Shaping a nanobody against a putative gamma-glutamylcyclotransferase

The surface this nanobody covers is mostly loop, with a short stretch of helix and parts of strands, and it mixes acidic side chains with aromatic and aliphatic ones. It belongs to a putative gamma-glutamylcyclotransferase from Moorella. All structures and binding outcomes here are computed, and none has been measured.

The target sequence is: MLKQEKIPIFVYGTLMSIHSNRMRSLGGDGPYLGVLHGYAIYQVAYDFPGIVPEPGGKVMGEVFYIPQQAFASLDRYEGVPDLYRREEAEVEMARGGTVRAQVYVWNGGPEGRKIPFSEQPWRPKV

The starting binder is: EVQLVESGGGVVQPGGSLRLSCAASGFTLGRDLLYWYRQAAGIERELIASIITEYRTNYVKSVKGRFTISRDNSENTMYLQMNSLRAEDTGLYYCAKRPLVRIPGTGRFRLGNTYWGQGTLVTVSS

Structure prediction before any mutation:
């Protein structure tokens, strides 16, 4: 068993490196800064955000490369399928190029305050 | 009728511990979003801890590392374990829940209205 396959995931909320060690605890490599296009980020609850598809939208966040087996625990953490669904989207990397990464998308649609790009990355209320 | 009832408050010296309980009746806690808030005299009620999913909890900075929120669905009860208590922890402690409500015909969800308990008083003094 010489290699462990790692899959890119884009995080924009409570899982970001400035808020959590969970990505690294799951054996993740990162963070790598990126922008997700075609989605908008909303404060869907007091203490966490969610993203929904929105043409022209931008979401600032981080890509990590995590072991494939880590996704089962992350799906439980994110409340899949009730709160979020996981899908694939293209992320523009700050270092250049694009990566097709897994992303957690809010099932509730646009709800709460939309967070403009100038206020991103998302920060929890203190 | 739907009720949340807090208990376990009392008087404790600084550095002490208390365990608050929040018993639900008339509904099950299930996978609803669960919260503890507190309110000191003259201050607005503040969120201090939340359970978002079975594996996802959040804490405000002032209690992180000292308080632990948990849920026991077999007892239909939520808990707040409070350790290393300080004078500034004095206040009324409320449990709360927000149901995850399916939006008919859309396959989407929204967070419902908050249900509140009546509060239990915690006093931390010498």
């Amino acid at each position: 068993m010489l290699k462990q396959e790692k899959i890119p995931i884009f995080v924009y909320g409570t899982l970001m490196s400035i808020h959590s060690n969970r990505m690294r605890s799951l054996g993740g490599d990162g963070p790598y800064l990126g922008v997700l296009h075609g989605y908008a980020i909303y404060q869907v609850a007091y203490d966490f955000p969610g993203i929904v598809p929105e043409p022209g939208g931008k979401v600032m966040g981080e890509v990590f490369y995590i072991p494939q087996q880590a996704f089962a625990s992350l799906d439980r953490y994110e409340g899949v399928p009730d709160l979020y669904r996981r899908e694939e989207a293209e992320v523009e990397m700050a270092r250049g190029g694009t990566v097709r990464a897994q992303v957690y998308v809010w099932n509730g649609g646009p709800e709460g305050r939309k967070i403009p790009f100038s206020e991103q990355p998302w920060r929890p209320k203190v | 009728e739907v009720q949340l009832v807090e208990s376990g408050g009392g008087v404790v010296q600084p550095g002490g511990s208390l365990r608050l309980s929040c018993a639900a009746s008339g509904f099950t806690l299930g996978r609803d979003l669960l919260y503890w808030y507190r309110q000191a005299a003259g201050i607005e009620r503040e969120l201090i801890a939340s359970i978002i999913t079975e594996y996802r909890t959040n804490y405000v900075k002032s209690v992180k590392g000292r308080f632990t929120i948990s849920r026991d669905n077999s007892e239909n009860t939520m808990y707040l374990q409070m350790n290393s208590l300080r004078a500034e922890d004095t206040g009324l402690y409320y449990c709360a829940k927000r149901p995850l409500v399916r939006i008919p015909g859309t396959g989407r969800f929204r967070l419902g209205n908050t249900y509140w308990g009546q509060g239990t008083l915690v006093t931390v003094s010498s």

Numbering runs sequentially along each chain and follows no antibody scheme. Each mutant is built on the incumbent, the best design so far, and compared with it.

What does changing the binder's Tyr55 to Phe, in CDR2, do? The mutant comes out ahead in the prediction and becomes the incumbent. Either ring rests against target Arg76, so that contact appears not to need the hydroxyl. Elsewhere, binder Phe109 gains a backbone hydrogen bond with target Gly109, though the contacts do not show how that follows from the mutation.

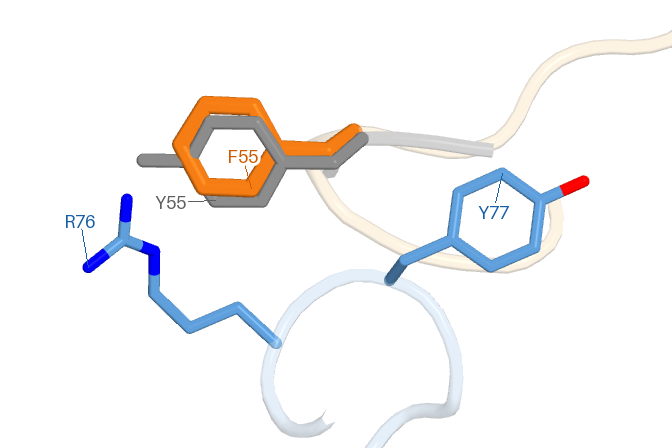
Tyr55 to Phe, with the old side chain in gray, the new one in orange, and target Arg76 and Tyr77 in blue. Here and below, any dashes link polar atoms that lie close in one sampled model; the text counts only contacts that most of the models share.

How does Arg56 to Asn, also in CDR2, fare? Computed binding goes down. The arginine hydrogen-bonds to target Thr14, lies against Tyr77 and forms a salt bridge with Glu78. Asparagine touches and hydrogen-bonds to Tyr77 but loses the other partners, probably because it is short and uncharged. Arg56 stays.

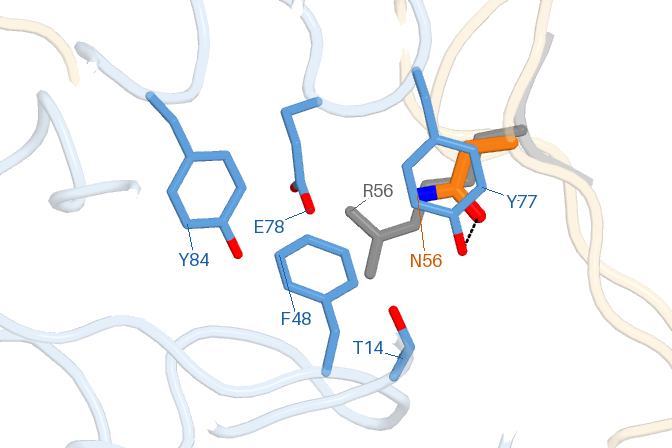
Arg56 to Asn, with target Thr14, Tyr77 and Glu78.

What follows from Leu33 to Thr in CDR1? This is predicted to weaken binding greatly, and Leu33 stays. The leucine sits against target Phe48, whereas the mutant cannot be placed reliably on the target. A smaller, more polar side chain is plausibly a poor partner for that ring.

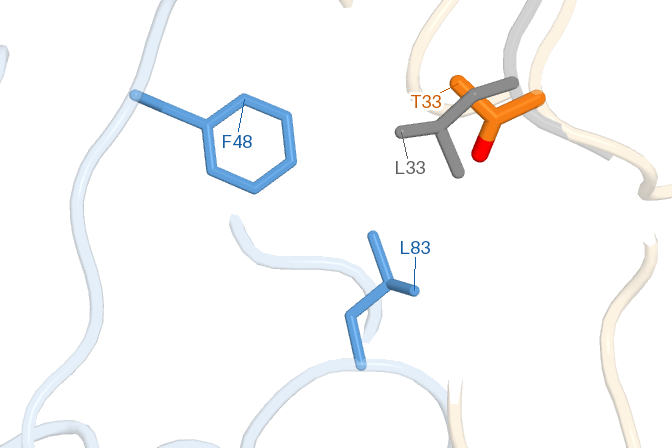
Leu33 to Thr, with target Phe48 and Leu83.

And Tyr35 to Val, in the same loop? The mutant falls far behind in the prediction and is dropped. The tyrosine only grazes target Ala45 and Asp47, yet with valine no dependable complex emerges. Such light contacts do not explain the loss, though the ring may support the binder's own structure.

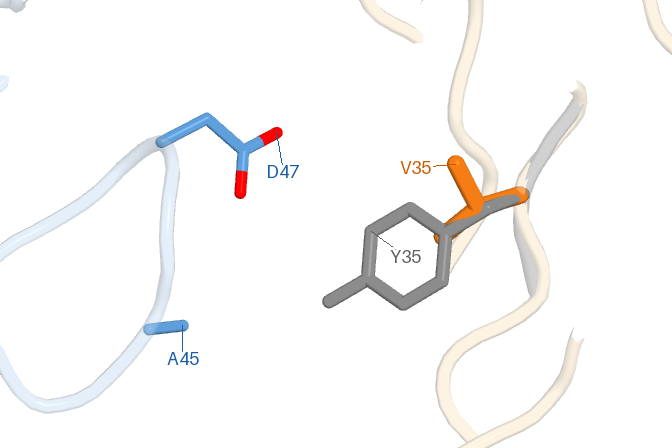
Tyr35 to Val, laid onto the earlier design's pose, with target Ala45 and Asp47.

What happens with Arg102 to Ile in CDR3? Computed binding drops, so Arg102 stays. Its salt bridge with target Asp82 disappears, and isoleucine finds no lasting partner. Binder Phe109 also loses touch with Asp82, while binder Leu33 gains contact with target Leu83. The missing charge pair is the likeliest cause.

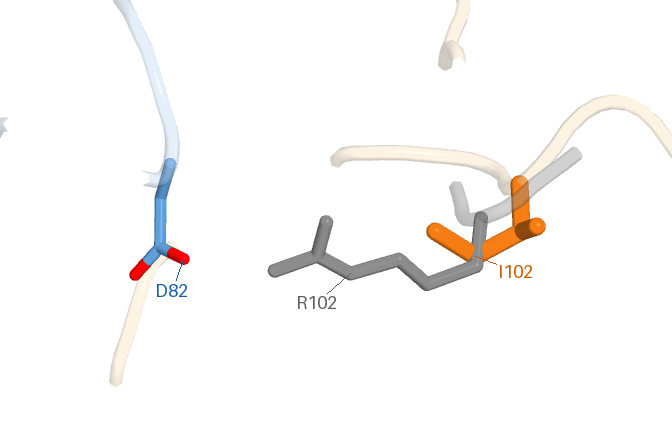
Arg102 to Ile, with target Asp82.

Where does Ile52 to Ala, in CDR2, leave the design? It comes out behind in the prediction, and the incumbent stands. Alanine still touches target Phe48, but presumably covers less of it. Other contacts are both gained and lost: binder Asn58, for example, settles against target Asp47 as binder Leu47 loses contact with it.

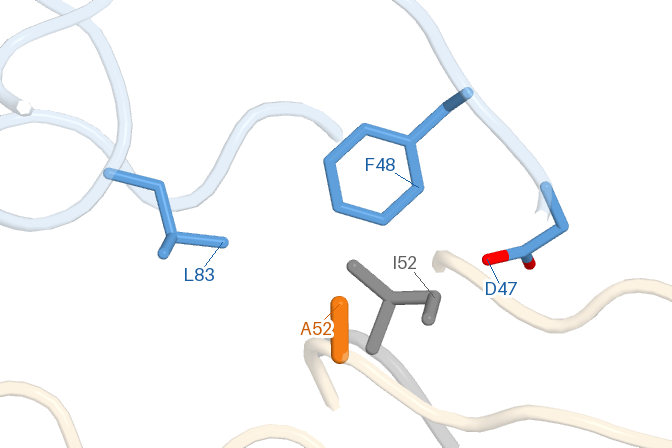
Ile52 to Ala, with target Asp47, Phe48 and Leu83.

What is the effect of Phe109 to Ile in CDR3? It is predicted to strengthen binding and is carried forward alongside Phe55. Isoleucine gives up contact with target Leu83 but keeps Asp82, Trp106, Asn107 and Gly108. Its backbone hydrogen-bonds to the backbone of target Asn107 in place of Gly109. Isoleucine branches close to the main chain and favors extended conformations, which may suit this pairing.

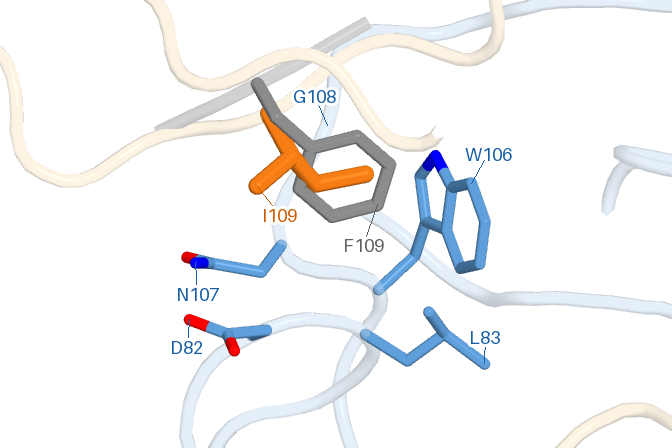
Phe109 to Ile, with target Asp82, Leu83, Trp106, Asn107 and Gly108.

What about Ile109 to Leu, its isomer? Computed binding goes down sharply, and Ile109 stays. Leucine still meets target Asp82 but no longer rests against Trp106, Asn107 or Gly108, and the backbone hydrogen bond moves to Gly108. Despite some gains elsewhere, binder Arg102 loses its salt bridge to Asp82, and binder Gly107 its hydrogen bond to Asn107. With size unchanged, the position of the branch seems to matter.

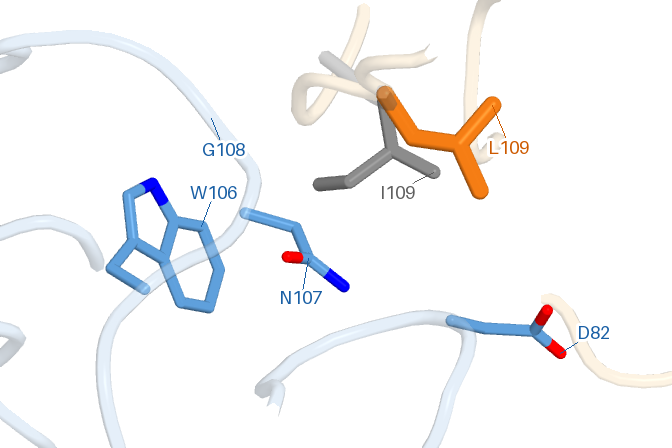
Ile109 to Leu, with target Asp82, Trp106, Asn107 and Gly108.

How does the binder take Arg56 to Val? The mutant lands far behind in the prediction, with no trustworthy placement on the target, and is set aside. Short and nonpolar, valine presumably cannot replace the arginine's bonds to target Thr14 and Glu78, or even offer the hydrogen bond that asparagine makes.

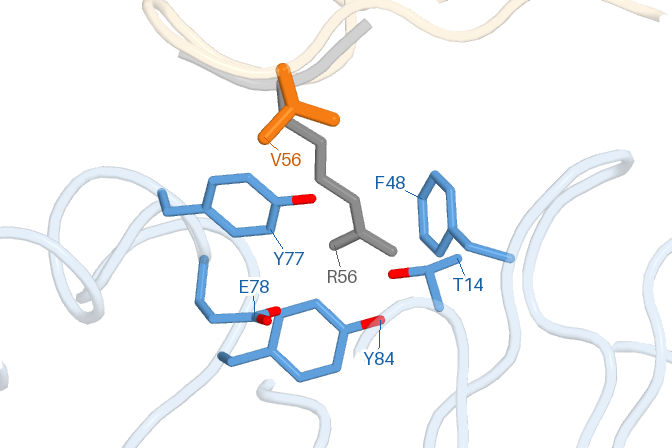
Arg56 to Val, with target Thr14, Tyr77 and Glu78.

What does Leu33 to Trp do in CDR1? It is predicted to weaken binding severely, so leucine remains. The contact with target Phe48 gives way to a complex too uncertain to interpret. Since threonine also fares badly, the space probably suits a medium-sized nonpolar side chain.

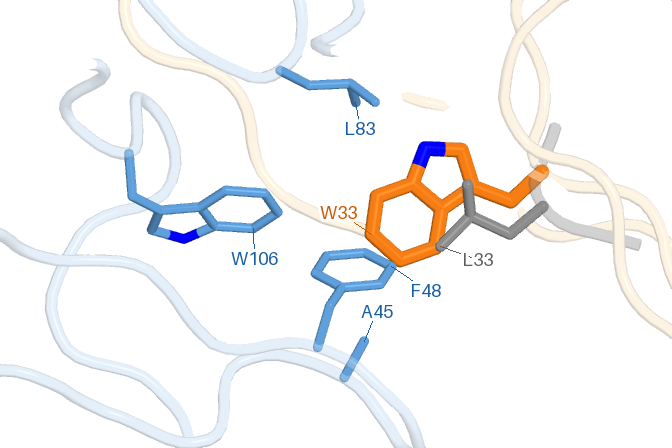
Leu33 to Trp, with target Ala45, Phe48, Leu83 and Trp106.

What comes of Leu100 to Val in CDR3? Computed binding goes up, and this mutant becomes the incumbent. Leucine touches target Asp82 and Leu83, while valine touches only Leu83. Withdrawing a nonpolar group from the charged aspartate, while keeping the hydrophobic contact, may account for the gain.

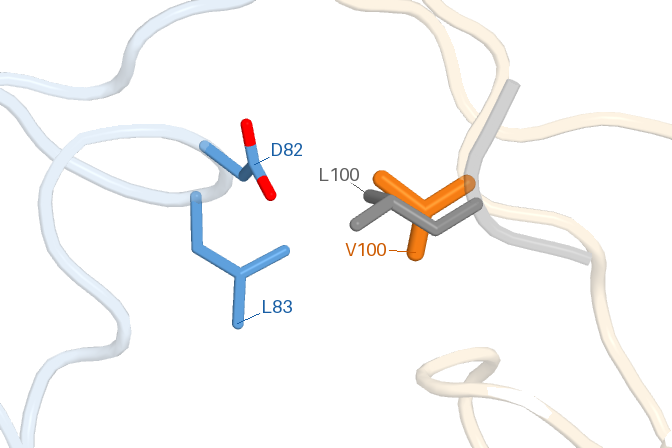
Leu100 to Val, with target Asp82 and Leu83.

How does Arg56 to Phe, back in CDR2, compare? It comes out behind in the prediction and is not kept. The ring lies against target Thr14, Phe48 and Tyr77, but the hydrogen bond to Thr14 and the salt bridge with Glu78 are gone. Added packing seems to compensate only in part.

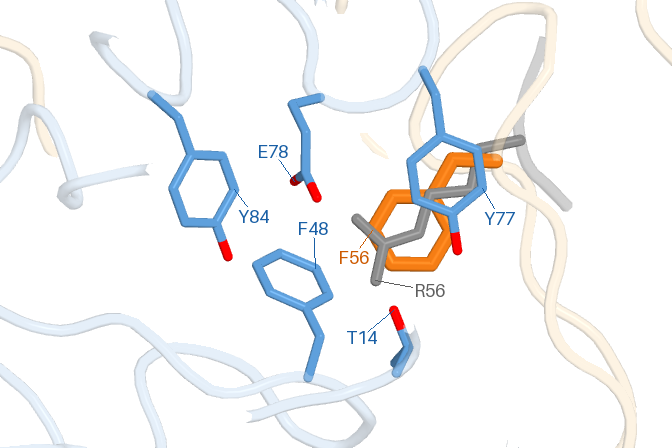
Arg56 to Phe, with target Thr14, Phe48, Tyr77 and Glu78.

And Arg98 to Ile in CDR3? Computed binding is about level, so the incumbent stands. The arginine merely brushes target Val44 and Ala45, and isoleucine makes no consistent contact. Binder Leu33 and Arg56 gain contacts with target Leu83 and Phe48, respectively, to no evident benefit. Position 98 appears peripheral.

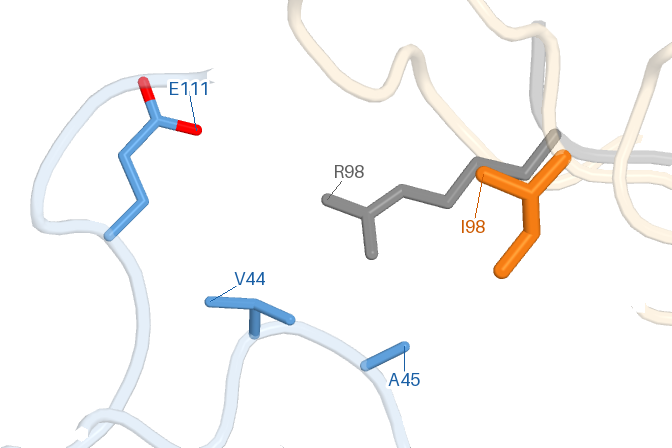
Arg98 to Ile, with target Val44, Ala45 and Glu111.

What results from Thr53 to Asp in CDR2? The mutation is predicted to weaken binding, and Thr53 stays. Threonine nestles against target Tyr77 and hydrogen-bonds to its backbone, while aspartate only skims Arg76. A likely reason is that threonine's hydroxyl can donate a hydrogen bond and a carboxylate cannot.

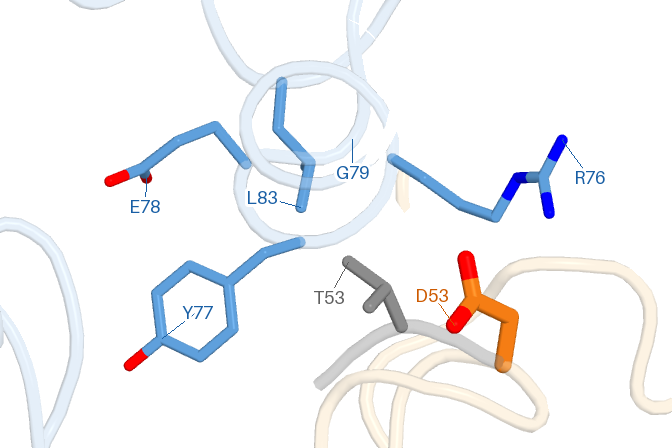
Thr53 to Asp, with target Arg76, Tyr77 and Glu78.

What does Asn58 to Asp, in the same loop, change? The mutant comes out roughly even in the prediction and is not adopted. A hydrogen bond to target Asp47 is replaced by a close approach of negative charges. New hydrogen bonds may offset that cost, from binder Tyr35 to Asp47 and from binder Arg108 to the backbone of target Asn107 and Gly108.

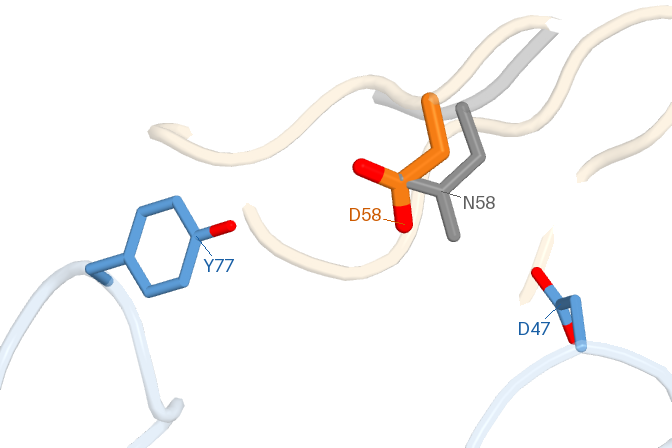
Asn58 to Asp, with target Asp47 and Tyr77.

The best design overall combines Tyr55 to Phe, Leu100 to Val and Phe109 to Ile. It comes out far ahead of the start in the prediction, and its interface is modelled with moderate confidence.

Its sequence is: EVQLVESGGGVVQPGGSLRLSCAASGFTLGRDLLYWYRQAAGIERELIASIITEFRTNYVKSVKGRFTISRDNSENTMYLQMNSLRAEDTGLYYCAKRPVVRIPGTGRIRLGNTYWGQGTLVTVSS

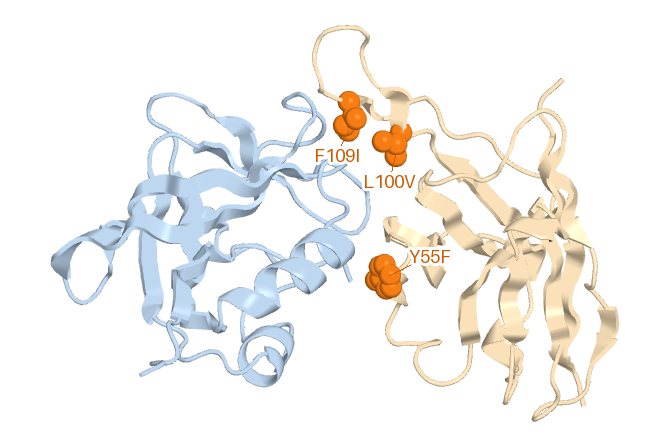
The whole final complex, with the target in pale blue, the binder in pale orange, and the side chains of binder Phe55, Val100 and Ile109 as orange spheres.

Against this target, the predictions favor a binder that meets acidic residues with arginine: Arg56 for target Glu78 and Arg102 for target Asp82. They favor medium-sized nonpolar side chains, Leu33 and Ile52, against target Phe48, and a compact Val100 against target Leu83. Along the target's helix they prefer Phe55 beside Arg76 and Thr53 bonded to the backbone of Tyr77. At binder position 109 they prefer isoleucine, lying along target Trp106 to Gly108 and pairing backbone to backbone.

Binder positions 58 and 98 tolerate the mutations tried. The predictions disfavor replacing either salt-bridging arginine, above all with valine at 56, as well as shrinking Ile52 or putting aspartate at 53. They weigh heavily against threonine or tryptophan at 33, leucine at 109, and valine in place of Tyr35, however little that tyrosine appears to touch the target.